# Fitting a nanobody to a greasy, polar and charged patch on 5-hydroxyisourate hydrolase

The target is 5-hydroxyisourate hydrolase from Dikarya, an enzyme of urate breakdown. The site poses a mixed chemical problem: greasy side chains lie beside aromatic and polar ones, an exposed stretch of backbone offers hydrogen bonds, and acidic and basic residues sit close together. A binder has to bury oil without stranding charge. The binder here is a nanobody, which meets the site with its three CDR loops and part of its framework.

Nothing here was measured in a lab: the structures are predicted, and each effect was called from a structure prediction model's own score for the interface.

Target sequence: MSQPSSASQRLETITAHMATTPAEKPPVTCHVLDTTIGRPASDIKCTLLQFPEGKLGIEATADELATGTTNQDGRVTSWSGEKLKLQDGAVYKIRFEVEEYFKRSGQETFFPFVEITFRVRSTQEHYHVPLLLAGWSYSTYRGS

Starting nanobody: EVQLVESGGGLVQAGGSLRLSCVASGITLKDLILAWYRQPPGNERDWVATIAHTLTFYADSVKGRFTVSRDNAKNTLYLQMNSLEPEDTATYYCWDFDELIWGQGTLVTVSS

Predicted complex (target, then binder):
Amino acid sequence: MSQPSSASQRLETITAHMATTPAEKPPVTCHVLDTTIGRPASDIKCTLLQFPEGKLGIEATADELATGTTNQDGRVTSWSGEKLKLQDGAVYKIRFEVEEYFKRSGQETFFPFVEITFRVRSTQEHYHVPLLLAGWSYSTYRGS
Amino acid sequence: EVQLVESGGGLVQAGGSLRLSCVASGITLKDLILAWYRQPPGNERDWVATIAHTLTFYADSVKGRFTVSRDNAKNTLYLQMNSLEPEDTATYYCWDFDELIWGQGTLVTVSS
Repeated sequence: MSQPSSASQRLETITAHMATTPAEKPPVTCHVLDTTIGRPASDIKCTLLQFPEGKLGIEATADELATGTTNQDGRVTSWSGEKLKLQDGAVYKIRFEVEEYFKRSGQETFFPFVEITFRVRSTQEHYHVPLLLAGWSYSTYRGS
Repeated sequence: EVQLVESGGGLVQAGGSLRLSCVASGITLKDLILAWYRQPPGNERDWVATIAHTLTFYADSVKGRFTVSRDNAKNTLYLQMNSLEPEDTATYYCWDFDELIWGQGTLVTVSS
């Protein structure tokens, strides 16, 4: 530890507080499973974006809302910025930077990135967005 | 409390078959990403198979011999293992990728 003084103790206290407080899940989480090897895909940069209300045509653009990175379990469990708040009926997408992931292991992929678009029907629900990823195919699903 | 409990392991001759079960309590398996891993004696856990919704994925070493499936009514994950080889000897674990939970394991020993 580079700071064994009171600064180090404050950092540990902040970390301990975050760890001991029951963490409320963000309203959206995602995870990536590398289906070639059956393991979580870590260190994938993800961007959560929101479409403007009522604009889903070909020309529609989504605005960046937050960013996250998959952890060692292949999950994004926290997003950048303030506490994420979603809107009933709004449409979002997550952009997964999968090309960099494959490049790190010397593998090729067909996909420069993957995007998954989904609708939040009720903000009372939690939304879990899986990406089942291989170099030349991917899948996602939503349970009932 | 969420638990995964494997069963069905045992001693079997090469070329034989076994069906492993993983029964869940405290959680519904229906829409989860579930997997089987195995740990050969003295080695790390190796991935065997994954089921996500209706999609299945297999390690190359077990393709064509093993089948993963799920019975939602029984809240149970299965691994049907056919044409077993001595190299399949391991403790087999079920894994819930969504809740990050392992079962306790069931030992499979394949003798020549």

Residues are numbered sequentially along each chain as shown. In the starting model, the binder's Ile33, Ala52, Phe57 and Phe97 cover target residues that include His31, Leu33, Leu132 and Tyr141. Leu100 in CDR3 rests against the target's Asp73 and Arg75, while framework residues Tyr37 and Trp47 meet Gly38. Each variant below changes the running best, which at first is the starting design.

1. The first variant makes one replacement in CDR1, Ile33 to Phe. It is predicted to be deleterious, so the starting design stays the running best. Ile33 packs against the target's His31 and Tyr141, and the model finds no reliable placement for Phe33. A likely reason is size: the ring is bulkier than the side chain this spot was holding.

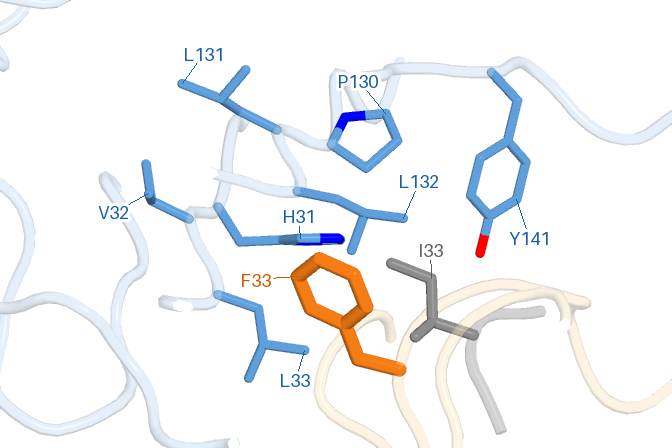
Ile33 to Phe, with the old side chain in gray, the new one in orange and target residues including His31, Leu33, Leu132 and Tyr141 in blue. Only one of the repeated predictions is pictured each time, with dashes for its possible hydrogen bonds; the discussion ignores those that don't recur across predictions.

2. In CDR2, the replacement is Phe57 to Ile. Predicted binding is reduced, and the edit is not kept. Phe57 lies against the target's Thr35 and Leu132; with Ile57 the modelled interface is no longer trustworthy. Ile is still greasy but lacks the flat aromatic ring, which may be what this position misses.

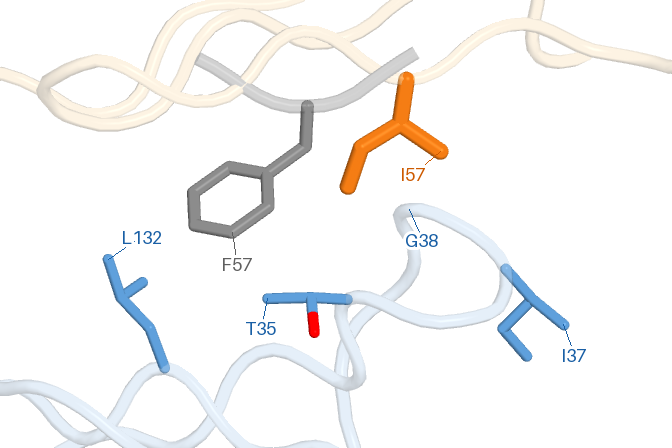
Phe57 to Ile, with target residues Thr35, Ile37, Gly38 and Leu132.

3. This variant carries Phe97 to Val, in CDR3. It is predicted to bind worse, leaving the running best as it was. Phe97 packs on the target's His31, Leu33 and Pro40, and its backbone hydrogen-bonds to Arg75. No dependable pose emerges for Val97. The smaller side chain probably covers less of that greasy surface and offers no polar contact in return.

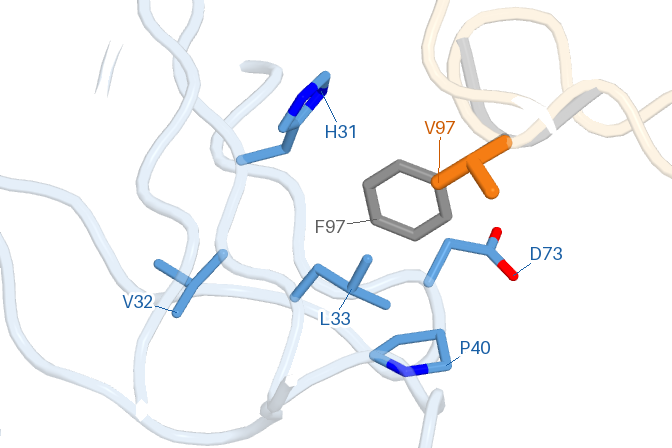
Phe97 to Val, laid onto the earlier design's pose, with target residues including His31, Leu33 and Pro40.

4. Two CDR2 replacements come together: Thr50 to Ser and Ala52 to Leu. The pair is predicted to be strongly deleterious and is dropped. Thr50 makes only slight contact with the target's Leu33, whereas Ala52 packs on Leu132 and Tyr141. Neither new side chain is placed with confidence. Leu52 may be too large for a space that Ala fills, but the pair cannot show which edit does the harm.

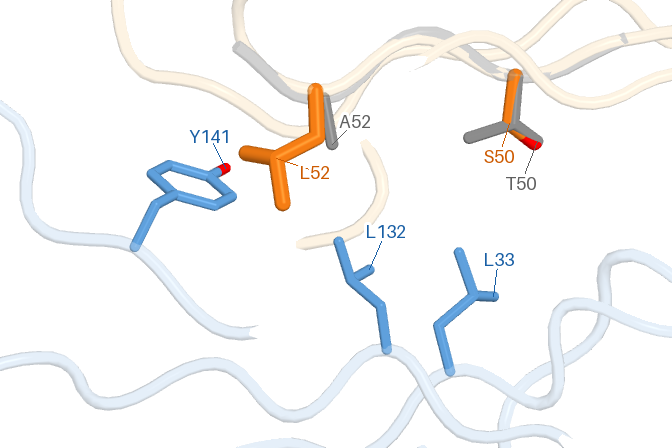
Thr50 to Ser and Ala52 to Leu, laid onto the earlier design's pose, with target residues Leu33, Leu132 and Tyr141.

5. Here CDR3 changes by Leu100 to Ile. The replacement is predicted to be deleterious, and the running best stands. Leu100 packs on the target's Asp73 and Arg75, and the model cannot settle Ile100 there. The two side chains are equally greasy and nearly equal in size, so the difference may lie in where they branch.

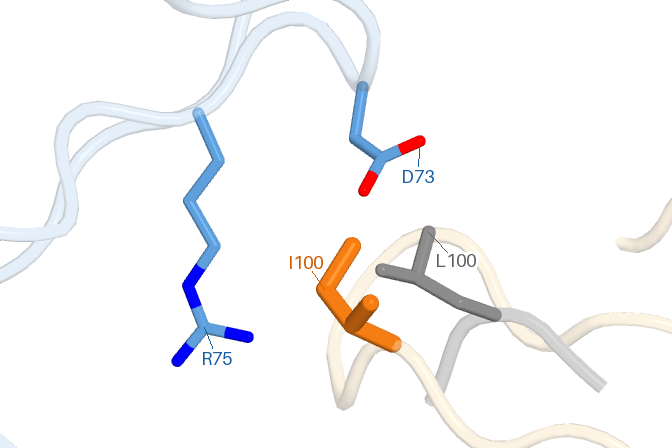
Leu100 to Ile, with target residues Asp73 and Arg75.

6. Position 97 changes again, this time Phe97 to Asn. The variant is predicted to be neutral, and the running best is retained. Asn97 gives up the packing on the target's His31, Leu33 and Pro40 but hydrogen-bonds to His31, and its backbone keeps the bond to Arg75. Elsewhere, the binder's Asp98 gains a salt bridge with Arg75, while Asp31 and Ile33 lose contacts with Tyr141. The gains and losses seem to cancel out.

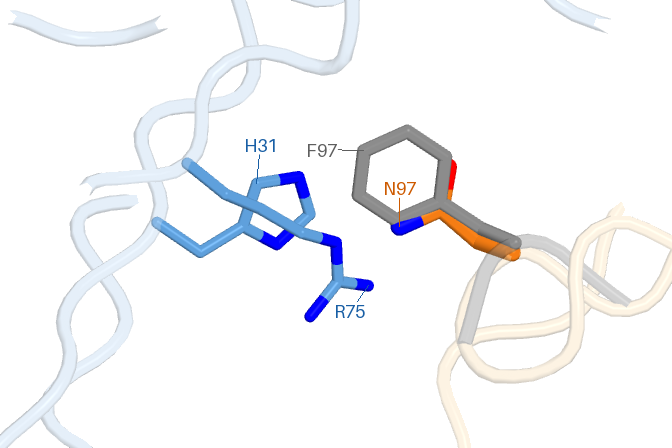
Phe97 to Asn, with the old binder laid onto the new pose and target residues His31 and Arg75.

7. The next replacement is Leu100 to Tyr. It is predicted to bind much worse and goes no further. Leu100's packing on the target's Asp73 and Arg75 has no reliable successor in the model. Tyr is larger and carries a polar hydroxyl, and its bulk may be more than this spot tolerates.

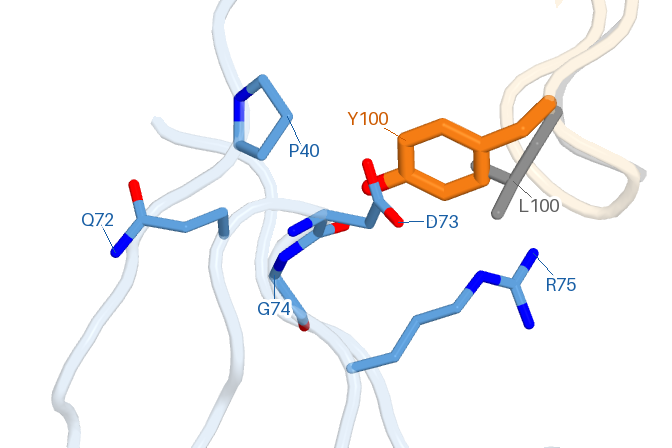
Leu100 to Tyr, laid onto the earlier design's pose, with target residues including Asp73 and Arg75.

8. In CDR2, Leu55 becomes Phe. Predicted binding is unchanged, so the edit is not carried forward. Leu55 only grazes the target's Leu132 and Ser139, while the larger Phe55 packs on both. Against that, the binder's Ile33 loses its packing on Tyr141, which may offset the new contact.

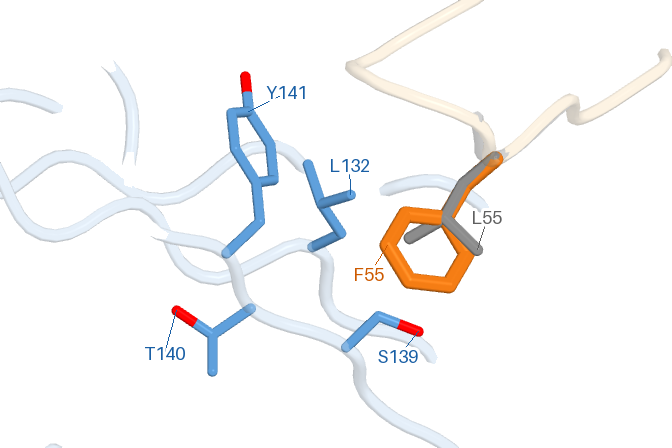
Leu55 to Phe, with the old binder laid onto the new pose and target residues including Leu132 and Ser139.

9. This variant has Leu100 to Glu. It is predicted to be deleterious, and the running best does not change. The model loses a confident view of the contacts that Leu100 makes with the target's Asp73 and Arg75. Glu could attract Arg75, but it would also repel the like-charged Asp73, and it gives up Leu's greasy surface.

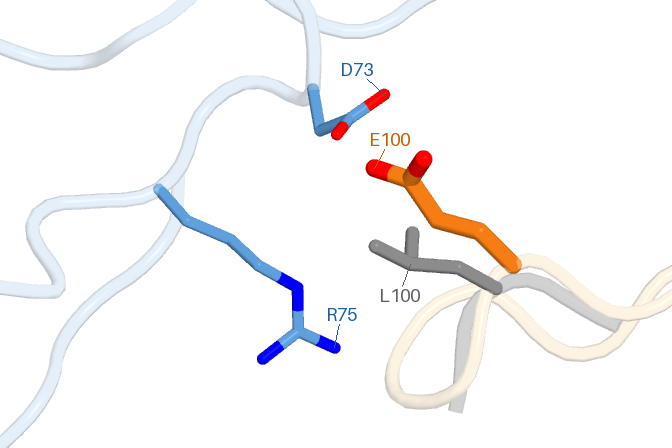
Leu100 to Glu, laid onto the earlier design's pose, with target residues Asp73 and Arg75.

10. Two Tyr residues enter CDR2 together, by Ala52 to Tyr and Leu55 to Tyr. Predicted binding is greatly reduced, and both are discarded. Ala52 packs on the target's Leu132 and Tyr141, and Leu55 lightly touches Leu132 and Ser139; neither Tyr has a trustworthy position. Crowding at 52 is a plausible cause, though the edits are not separated.

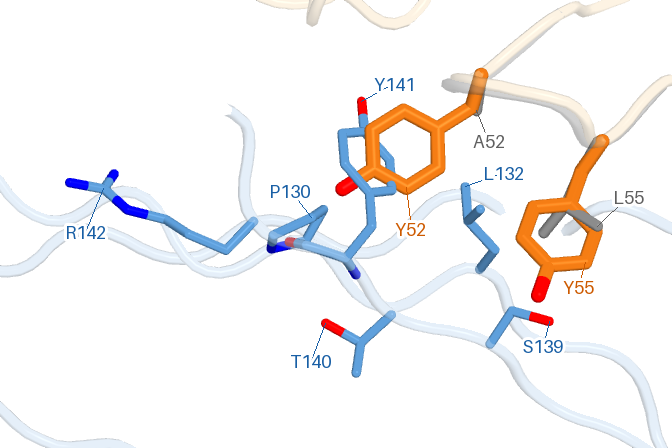
Ala52 to Tyr and Leu55 to Tyr, laid onto the earlier design's pose, with target residues including Leu132, Ser139 and Tyr141.

11. Phe57 to Ile returns, now joined by Asp98 to Glu in CDR3. The combination is predicted to be deleterious and is left behind. Phe57 packs on the target's Thr35 and Leu132, and Asp98 bonds to Arg75 through its backbone; the model is unsure of both replacements. Ile57 already reads as harmful alone, so the effect of Glu98 stays unknown.

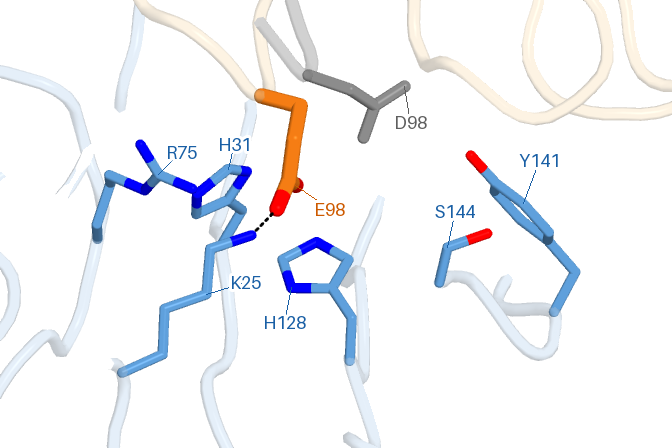
Asp98 to Glu, with target residues including His31, Arg75 and Tyr141.

12. In CDR1, Leu32 is replaced by Asp. The variant is predicted to be beneficial and becomes the running best, so Asp32 is carried forward. Leu32 hardly meets the target's Tyr141, and Asp32 makes no steady contact at all. Elsewhere, the binder's Asp98 gains a salt bridge with Arg75, while Ile33 loses its packing on Tyr141. These contacts do not clearly explain the gain, since a similar exchange accompanied the neutral Asn97.

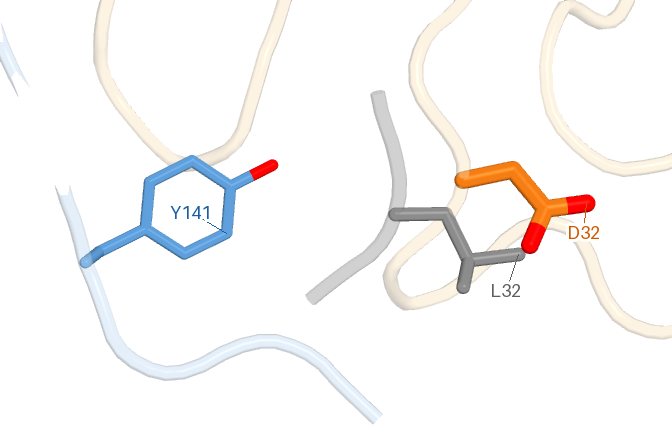
Leu32 to Asp, with target residue Tyr141.

13. With Asp32 in place, Leu100 is changed to Trp. This is predicted to be strongly deleterious, and the running best holds. Leu100 now packs on the target's Asp73 alone, and Trp100 finds no credible placement. Trp is far bulkier than Leu, so lack of room is again a reasonable guess.

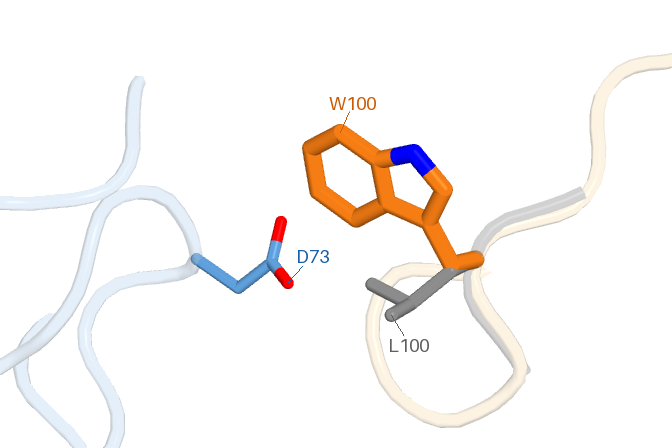
Leu100 to Trp, laid onto the earlier design's pose, with target residue Asp73.

14. Two replacements arrive together, Ile33 to Met in CDR1 and Phe57 to Tyr in CDR2. The pair is predicted to bind better, and both are carried forward in the new running best. Ile33 had only light contact with the target's His31, Leu33, Leu132 and Tyr141; Met33 packs firmly on the first three. Tyr57 keeps Phe57's packing on Thr35 and Leu132. The whole pose shifts, and the gain cannot be assigned to either edit.

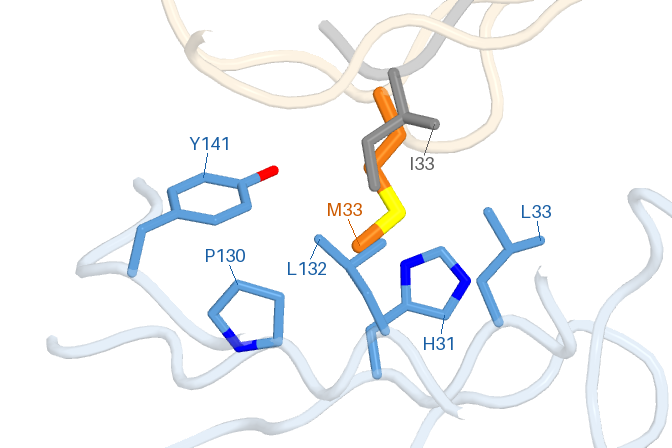
Ile33 to Met, with target residues including His31, Leu33, Leu132 and Tyr141.

15. This variant pairs Met33 to Asn with Phe97 to Glu. Predicted binding is sharply reduced, and neither is kept. Met33 packs on the target's His31, Leu33 and Leu132, and Phe97 on His31, Leu33 and Pro40. Both replacements lack a confident pose. Together they swap two greasy side chains for a polar and a charged one, a likely cost beside these leucines.

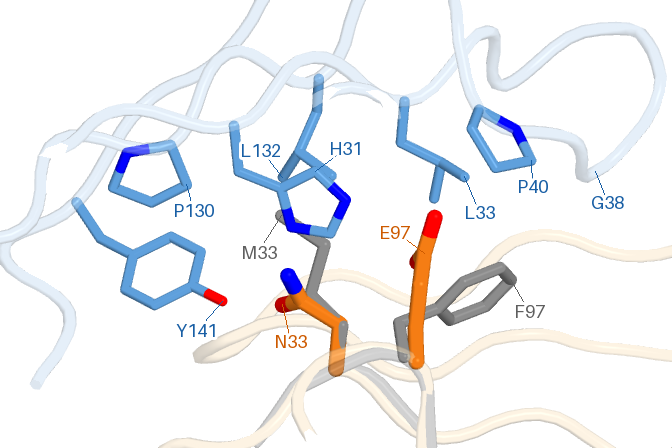
Met33 to Asn and Phe97 to Glu, laid onto the earlier design's pose, with target residues including His31, Leu33, Pro40 and Leu132.

16. Met33 to Tyr is combined with Leu100 to Lys. The variant is predicted to be strongly deleterious, and the running best remains. Met33's packing on the target's His31, Leu33 and Leu132 and Leu100's on Asp73 give way to an uncertain model. Tyr33 brings a rigid ring and Lys100 a charge where Leu was greasy; either could be at fault.

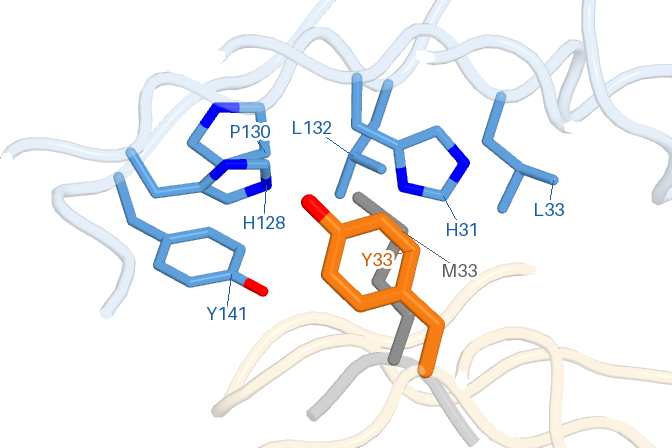
Met33 to Tyr, with target residues including His31, Leu33, Leu132 and Tyr141.

17. In CDR3, Phe97 is replaced by Tyr. It is predicted to be beneficial, and Tyr97 joins the running best. Phe97 packs on the target's His31, Leu33 and Pro40. Tyr97 keeps only Leu33 of these, but its side chain hydrogen-bonds to the backbone of Gly38 and its own backbone bonds to Arg75. The pose shifts, and Met33 trades His31 and Leu33 for Tyr141. The added hydroxyl, which lets an aromatic side chain also form a polar contact, probably helps.

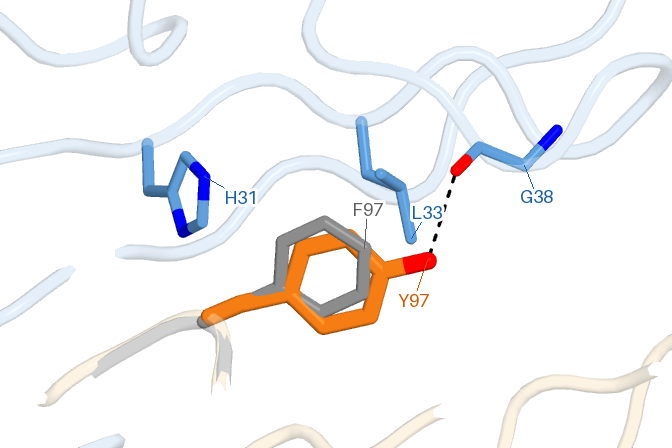
Phe97 to Tyr, with the old binder laid onto the new pose and target residues His31, Leu33 and Gly38.

That variant is the overall best. It differs from the start by Asp32, Met33, Tyr57 and Tyr97, and is predicted to bind far better, with a confidently modelled interface.

Final nanobody: EVQLVESGGGLVQAGGSLRLSCVASGITLKDDMLAWYRQPPGNERDWVATIAHTLTYYADSVKGRFTVSRDNAKNTLYLQMNSLEPEDTATYYCWDYDELIWGQGTLVTVSS

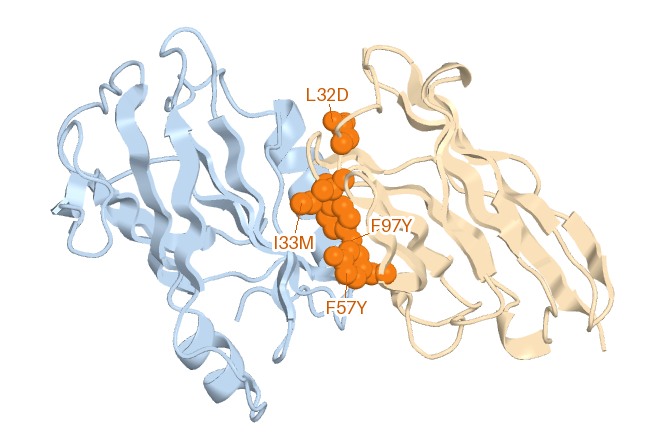
The whole final complex, with the target in pale blue, the binder in pale orange and the side chains that differ from the start as orange spheres.

What does this target want from a binder? The predictions favor an aromatic residue with a hydroxyl at position 97, where Tyr can meet both Leu33 and the backbone of Gly38. Val is worse there, and Asn merely holds even. Position 100 favors Leu, beside Asp73: Ile, Tyr, Trp and Glu are all predicted to be worse, and Lys fails in a pair.

Position 33 appears to suit a flexible, greasy side chain. Met does well alongside Tyr57, Phe is worse alone, and Asn and Tyr appear only in failing pairs. Position 57 favors an aromatic ring over Thr35 and Leu132, since Ile alone is worse, though Tyr's advantage over Phe is not isolated. Position 52 probably needs to stay small against Leu132 and Tyr141, as Leu and Tyr both fail there, each with a partner edit.

Asp at 32 is favored for reasons the contacts leave open, and position 55 accepts Phe without gain. Asp98 forms a salt bridge with Arg75 in the final model, so keeping it is sensible, although Glu there was never tested alone. Tyr37 and Trp47 at Gly38, and His53 at Tyr141, hold their contacts from start to finish but were never varied. Above all, the predictions advise against bulk or charge at position 100, and against giving up greasy surface at 33 or 97 without a polar contact to replace it.